Client: My target is a 2Fe-2S ferredoxin-type domain-containing protein from Synechococcales, possibly a single domain of it: MTISKIEIQWPNGTRSHTEPGIDWLQVARDAGIIIPTGCLQGSCGACEIEVNGEVVRACIAIVPRTKSCQLKVEFADDPFW

My starting design is an antibody Fv: VH: QVQLVQSGAEVKKPGSSVKVSCKASGGSIRRYVISWVRQAPGQGLEWMGWIIAILRITNYAQKFQGRVIITADESSNTAYMELNSLKSEDTAVYYCAKDSRLKYTEFVIELELDFDIWGQGTMVTVSS VL: DIVLTQTPLSLPVSLGDQASISCRSSQSLLQSDGNNALHWYLQKPGQSPKLLIYKASNRDSGVPDRFSGSGSGTDFTLKISRVEAEDLGVYFCSQSFYASSITFGAGTKLELK

This is the structural model for those sequences.
């Protein structure tokens, strides 16, 4: 069985590729992406990102396997507030 | 009550392979993250890798990358660890262990990797 | 890899003593959600390890309250308020800061004087 690489589209528009099962924090670091953390500005979901619209706690999460092999990452500073 | 029961002790020659089994009861292996951890005689614990059976996702410690294969068979409710190209320093007790929690959805996989249930261990002796 | 250094490596006690075991990490284990990815196990002679404490300070189900964990960042402590015979064995700390790299301390043997 060949494991398909996952394409990740980051909030700054860049793309990277990884295997399923790699830590989100590692994949972000390898792509030069800083995941926002902290409650100083009213954001209190430390290490939270959105992956294809779902909230993920990146510090305890790994990259999933998906049928599309594509994941879109967004940061939790959504203006819906 | 979840239990993990491992296969029996093995004596192997250098250069051969071993495949240790870990059968779950009281729960379904597909819902677990199963790790393999070994302990050489009189020594500490060394993590080898894990598998998420339902998602067929594995992760191997760098030291064992290329020599270890971790699999799971849902029909027998059993996980397996195969270690190839055995050397005398691979003599150890091999444990399977279950992560306390796996959360997954289509796009989310979260795990804790605090091992709340351990198998009884399998002694593997590698000698000429 | 994150290195965990346990001290002491051997801790001789009398039954009823208080015991204290240290685990120091080569980097912070404090995750941005406020949890520390550090866990404690006891391995009694001839047995597999058993989880005692998860995320630095939380006792696993069925673990007596004479066991307590504390610390954050790089320095962690396991305390046993009154050692009983069933507590003898080797204590290991472990860290799970990254899911791809789990490591253990070398162990602390709690044994009778």
């Amino acid at each position: 069985m060949t494991i398909s690489k996952i394409e990740i589209q980051w909030p700054n528009g860049t793309r990277s590729h990884t295997e399923p099962g790699i830590d989100w924090l590692q994949v972000a670091r390898d792509a030069g992406i800083i995941i926002p953390t902290g409650c100083l500005q009213g954001s209190c979901g430390a290490c939270e990102i959105e992956v294809n619209g779902e909230v993920v706690r990146a510090c305890i999460a790994i990259v999933p396997r998906t049928k599309s092999c594509q994941l879109k990452v967004e940061f939790a500073d959504d203006p819906f507030w | 009550q979840v239990q993990l029961v491992q296969s029996g002790a093995e004596v192997k020659k250098p250069g051969s392979s071993v495949k240790v089994s870990c059968k779950a009861s009281g729960g379904s292996i597909r819902r677990y993250v199963i790790s393999w951890v070994r302990q050489a005689p009189g020594q500490g614990l060394e993590w080898m890798g894990w598998i998420i059976a339902i998602l067929r996702i594995t992760n191997y410690a760098q030291k064992f990358q290329g020599r270890v294969i971790i699999t799971a068979d849902e029909s027998s409710n059993t996980a397996y660890m195969e270690l190839n190209s055995l050397k005398s320093e691979d003599t150890a007790v091999y444990y399977c262990a279950k992560d306390s929690r796996l959360k997954y959805t289509e796009f989310v996989i979260e795990l804790e990797l605090d091992f709340d249930i351990w198998g009884q261990g399998t002694m593997v002796t590698v000698s000429s | 890899d994150i290195v965990l250094t346990q001290t002491p490596l051997s801790l001789p006690v009398s039954l009823g003593d208080q015991a204290s075991i240290s685990c120091r990490s080569s980097q912070s284990l404090l995750q941005s959600d406020g949890n520390n990815a550090l866990h404690w196990y006891l391995q009694k002679p001839g047995q597999s390890p058993k989880l005692l404490i998860y995320k630095a300070s939380n006792r696993d189900s069925g673990v007596p309250d004479r066991f307590s964990g504390s610390g954050s960042g790089t320095d962690f402590t396991l305390k046993i308020s009154r050692v009983e015979a069933e507590d003898l064995g080797v204590y290991f700390c472990s860290q799970s800061f990254y899911a791809s790299s789990i490591t253990f301390g070398a162990g602390t043997k709690l044994e009778l004087k």

How does it sit on the target?

Consultant: Heavy CDR-H3 lies along a target loop, with heavy I109 and L111 making backbone hydrogen bonds to target I62 and I60, respectively. Heavy CDR-H2 reaches target P20, G21, I62 and R65. Light CDR-L1 meets target C47, R57 and C59, and light CDR-L3 meets target D23. Numbering is sequential along each chain. All structures and outcomes here are computed, not measured experimentally.

Client: Following heavy W50L, how does binding compare with the starting design?

Consultant: It is predicted to be comparable. The CDR-H2 tryptophan rests against target I62, while the smaller leucine finds no lasting contact, which suggests that the ring is dispensable here. The start remains the working design.

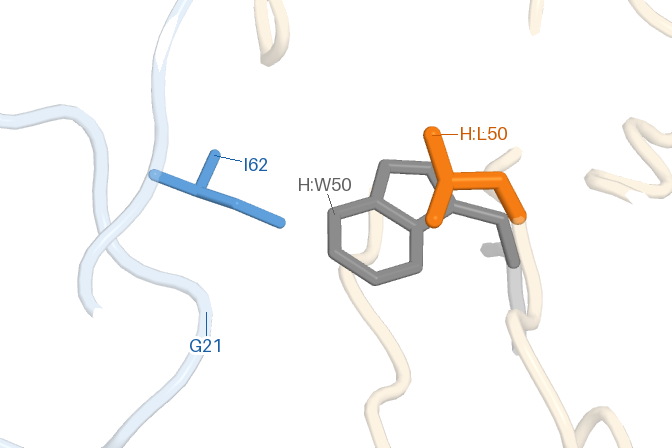
Heavy W50L beside target G21 and I62, with the old side chain gray, the new one orange and target residues blue. Each close-up shows one of several predicted models, with close polar atoms joined by dashes; the text follows the consensus of the predictions, so the two can differ.

Client: Is the heavy V108S mutant a tighter or looser binder?

Consultant: Looser, by prediction. This CDR-H3 valine lies against E54 and V56 on a target strand. The mutant cannot be placed reliably, but a small, polar serine probably covers that surface poorly. Valine stays.

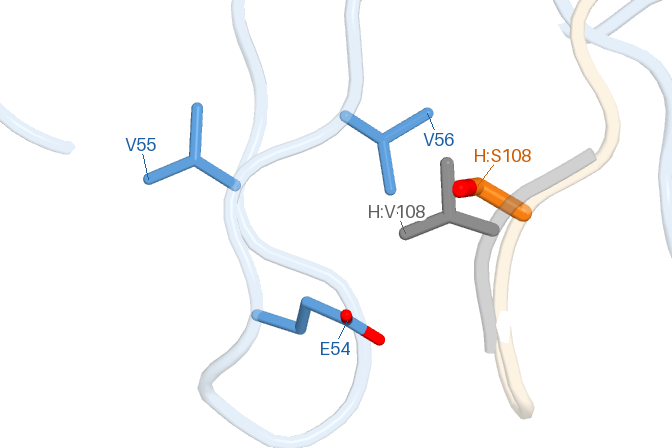
Heavy V108S with target E54, V55 and V56.

Client: Is heavy F107Y good or bad news for binding?

Consultant: Neutral news, in the model. Either ring in CDR-H3 contacts target N52, E54, T66 and L71, although the mutant loses the contact between heavy V108 and target E54. The added hydroxyl seems to offer little, so phenylalanine stays.

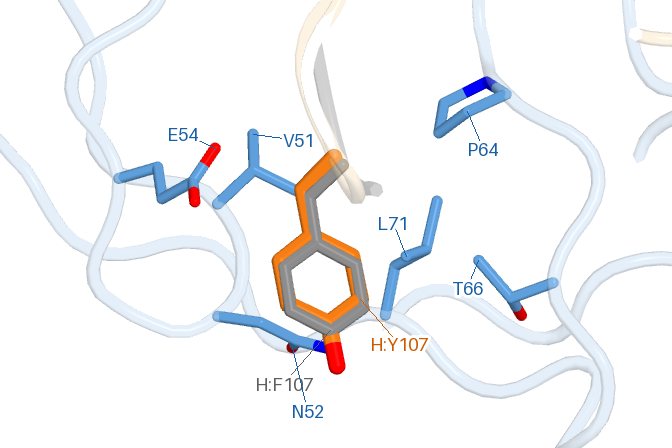
Heavy F107Y among target N52, E54, T66 and L71.

Client: What does light S32I do to affinity?

Consultant: It reduces predicted affinity. The CDR-L1 serine fits against target T37, A46 and C47 and hydrogen-bonds to the backbone of that cysteine. Isoleucine has no hydroxyl and branches close to the backbone, which may fit awkwardly, though the mutant's placement is too uncertain to tell. It is set aside.

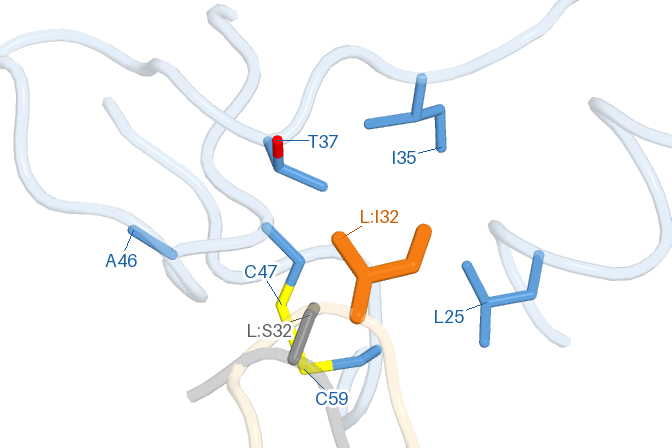
Light S32I near target T37, A46 and C47.

Client: Would ordering light Y98R give me a better binder?

Consultant: No, a worse one is expected. The CDR-L3 tyrosine leans on target D23. Arginine could in principle pair with that aspartate, but no dependable arrangement emerges. A ring may suit this loop better than a flexible, charged chain, and tyrosine stays.

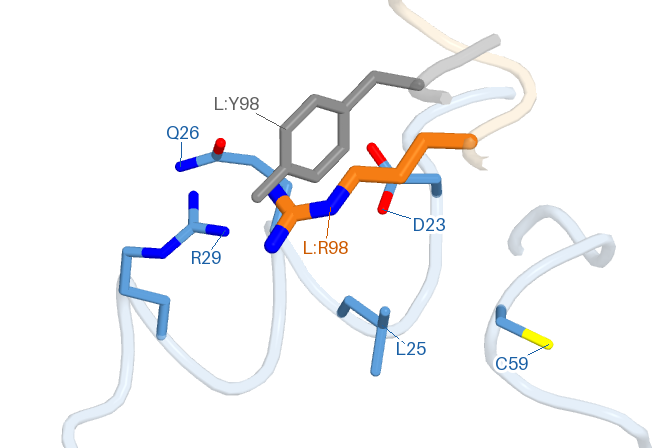
Light Y98R with target D23, L25, Q26 and R29.

Client: Following light A99H, how does binding compare with the working design?

Consultant: It is predicted to be better. Alanine in CDR-L3 offers only a backbone hydrogen bond to target D23. Histidine keeps that, adds a side-chain bond to the same aspartate, and packs against target D23, I60 and I62. Light Y98 and S100 lose their contacts with target D23, but a ring serving both polar and nonpolar neighbors apparently outweighs this. Light A99H joins the working design.

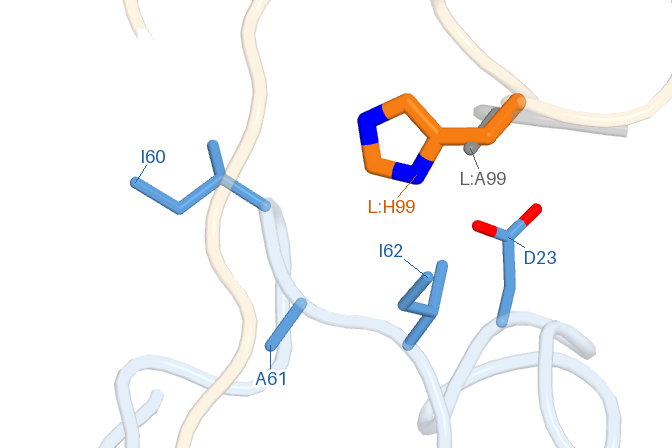
Light A99H with target D23, I60, A61 and I62.

Client: Does heavy I109P bind more tightly or more loosely than that?

Consultant: Far more loosely, by prediction. This CDR-H3 isoleucine touches target I62 and P64 and pairs backbones with the former. The mutant has no trustworthy placement, but proline lacks an amide hydrogen and constrains the backbone, so it probably disrupts that pairing. It is not kept.

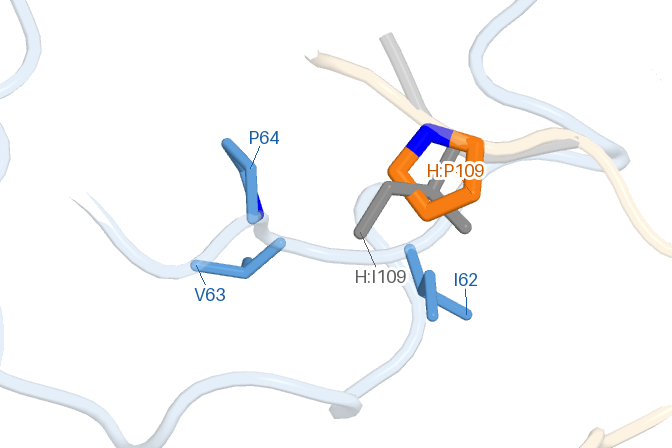
Heavy I109P beside target I62, V63 and P64.

Client: With light H99 in place, is heavy F107Y good or bad news?

Consultant: Neutral news for computed binding. Tyrosine preserves the ring's contacts and gains a backbone hydrogen bond to target E54, with no evident benefit. Phenylalanine stays.

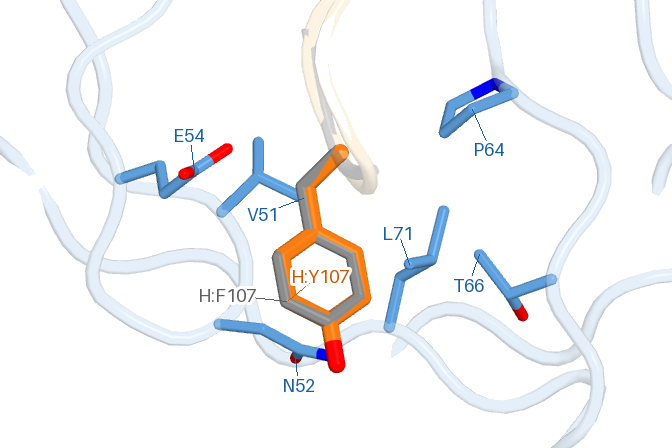
Heavy F107Y with target N52, E54, T66 and L71.

Client: What does heavy L111K do to affinity?

Consultant: It sharply reduces modelled affinity. The CDR-H3 leucine pairs backbones with target I60 and rests on target I62. Where lysine would sit is unclear, but burying a charge among those isoleucines is probably costly, even with target D23 nearby. Leucine stays.

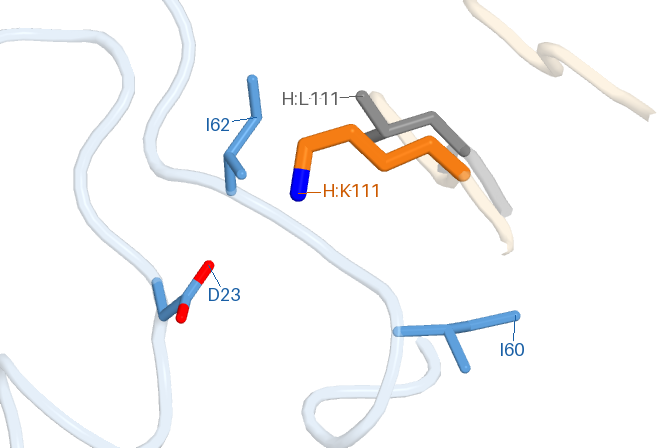
Heavy L111K near target D23, I60 and I62.

Client: Would ordering heavy I109V give me a better binder?

Consultant: Yes, a better one is predicted. Valine retains the backbone bond to target I62 and the packing against target I62 and P64, so the contacts do not explain the gain. Perhaps the shorter branched side chain fits more easily. Heavy I109V is carried forward.

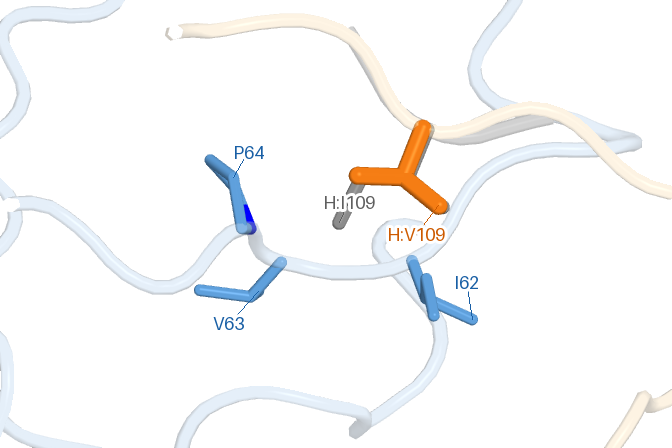
Heavy I109V with target I62, V63 and P64.

Client: Following light H99V, how does binding compare with the working design?

Consultant: It is computed to be far worse. Valine still touches target D23, but loses histidine's hydrogen bonds to it and the reach to target I60 and I62. A short nonpolar side chain seems unable to do either job, so histidine stays.

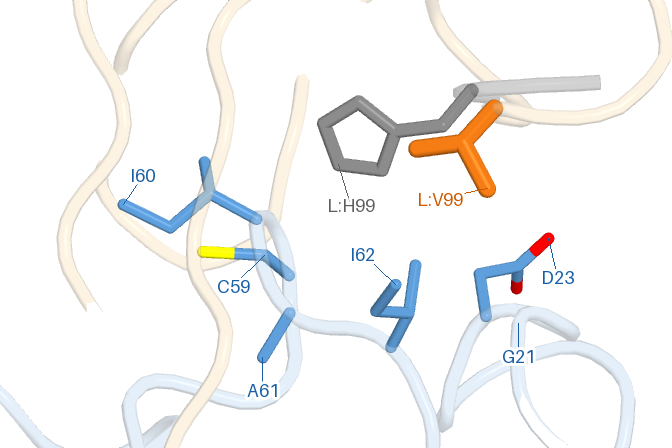
Light H99V beside target D23, I60 and I62.

Client: Is the light S32M mutant a tighter or looser binder?

Consultant: Tighter, in the prediction. In the working design, serine contacts only target A46, whereas methionine extends to target L25, I35, T37 and C47. Its flexible, unbranched chain plausibly reaches this largely nonpolar patch in a way isoleucine cannot, although those mutants have different backgrounds. The substitution is adopted.

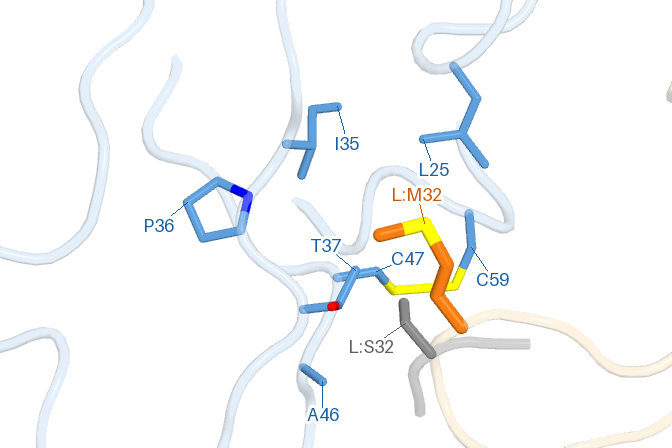
Light S32M among target L25, I35, T37, A46 and C47.

Client: Is heavy V108A good or bad news?

Consultant: Bad news: predicted binding suffers greatly. Alanine still touches target V56 but no longer target E54. Heavy E110 also loses its hold on target R57, and heavy L55 its backbone bond to target R65, while heavy F107 gains contact with target V51. Valine's bulk may help seat the whole loop, and it stays.

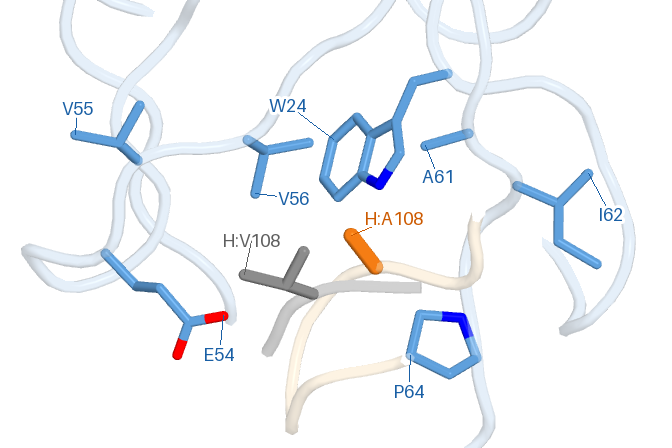
Heavy V108A with target E54, V55 and V56.

Client: What does heavy E106N do to affinity?

Consultant: It reduces computed affinity. This CDR-H3 glutamate only grazes target E54, P64, R65 and T66, and asparagine grazes just target E54. Such faint contacts explain little, though a longer-range attraction to target R65 may be lost. Glutamate stays.

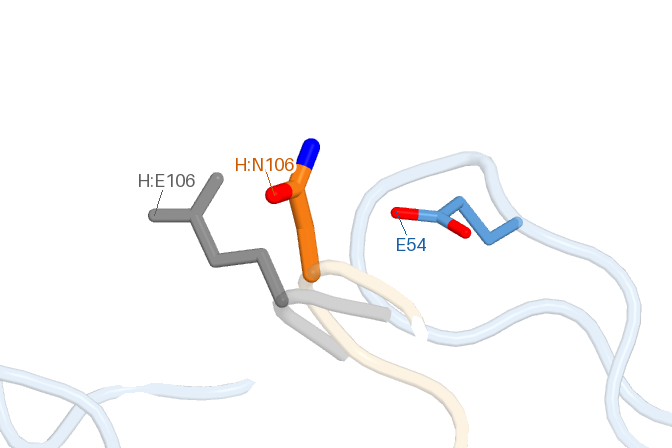
Heavy E106N near target E54.

Client: Would ordering light H99D give me a better binder?

Consultant: No, a far worse one is expected. Histidine hydrogen-bonds to target D23 and covers target I60, A61 and I62. The mutant's position is unresolved, but aspartate would probably repel target D23 and leave the nonpolar surface uncovered. Histidine stays.

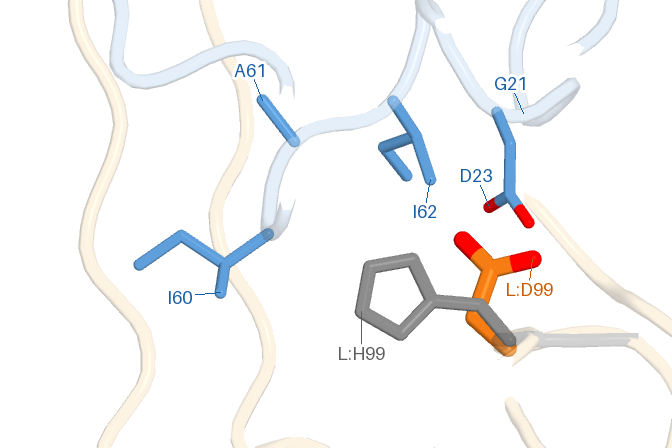
Light H99D laid onto the earlier design's pose, with target D23, I60, A61 and I62.

Client: Following heavy W50I, how does binding compare with the working design?

Consultant: It is predicted to be worse. Isoleucine gives up the contact with target I62, but so does the tolerated leucine. Here, though, heavy I57 also leaves target P20 and heavy L55 loses its bond to target R65, while light Y98 regains target D23. Branching near the backbone may shift CDR-H2, or the changed background may matter. Tryptophan stays.

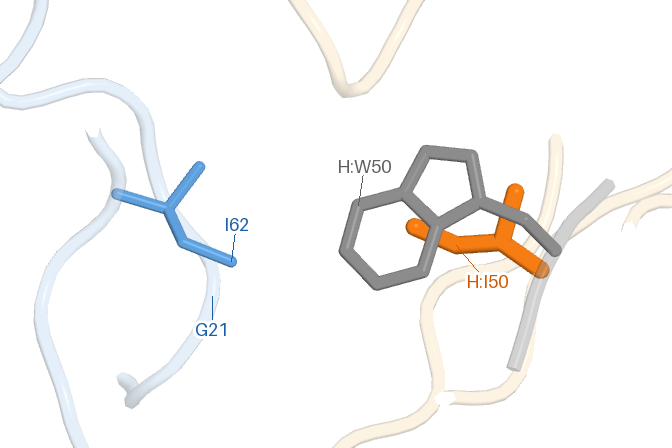
Heavy W50I with target G21 and I62.

Client: Is the heavy F107E mutant a tighter or looser binder?

Consultant: Looser, as modelled. Glutamate trades the ring's contacts with target T66 and L71 for target V51, and brings negative charge close to target E54. Heavy T105 and V108 both lose contact with that residue, so repulsion and lost packing probably each contribute. Phenylalanine stays.

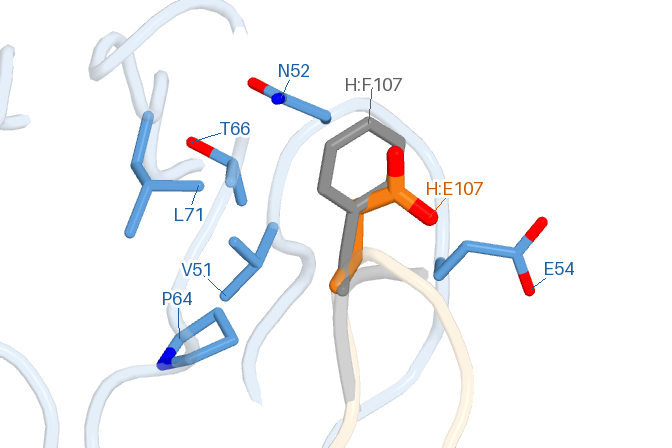
Heavy F107E among target V51, N52, E54, T66 and L71.

Client: Is light Y98F good or bad news?

Consultant: Neutral news for predicted binding. In this background either ring merely brushes target D23, so the hydroxyl appears unimportant. The working design is unchanged.

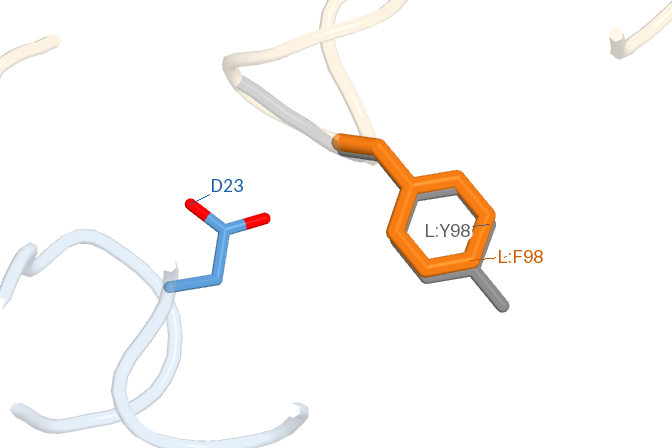
Light Y98F beside target D23.

Client: Which design is best overall?

Consultant: The one carrying heavy I109V, light S32M and light A99H. It is predicted to bind far better than the start, with a confidently modelled interface. Its sequence is: VH: QVQLVQSGAEVKKPGSSVKVSCKASGGSIRRYVISWVRQAPGQGLEWMGWIIAILRITNYAQKFQGRVIITADESSNTAYMELNSLKSEDTAVYYCAKDSRLKYTEFVVELELDFDIWGQGTMVTVSS VL: DIVLTQTPLSLPVSLGDQASISCRSSQSLLQMDGNNALHWYLQKPGQSPKLLIYKASNRDSGVPDRFSGSGSGTDFTLKISRVEAEDLGVYFCSQSFYHSSITFGAGTKLELK

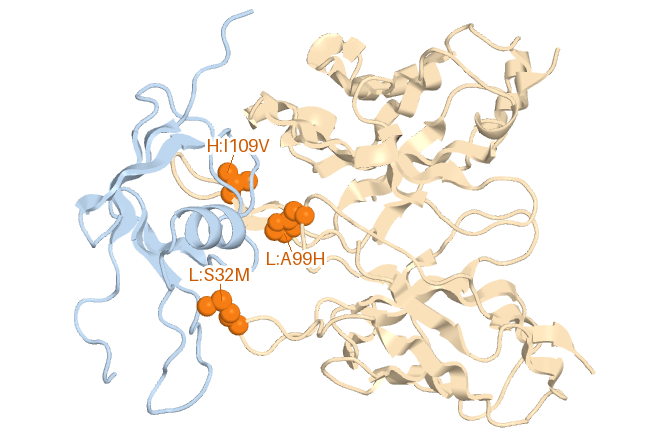
The final complex, with the target pale blue, the binder pale orange and side chains that differ from the start as orange spheres.

Client: What does this target want from a binder?

Consultant: The predictions favor a heavy CDR-H3 that pairs backbones with target I60 and I62 and covers the surrounding surface with nonpolar side chains. That means an aromatic ring at heavy 107, valine at heavy 108 and 109, and leucine at heavy 111. They favor histidine at light 99, bonding to target D23 while reaching those target isoleucines, and a long, flexible methionine at light 32 for the patch around target L25 and I35. At the edges, they support keeping heavy E106 and a ring at light 98.

The largest predicted losses come from proline at heavy 109, lysine at heavy 111, alanine at heavy 108, and valine or aspartate at light 99. The predictions also argue against serine at heavy 108, negative charge at heavy 107 beside target E54, and isoleucine at light 32 or heavy 50.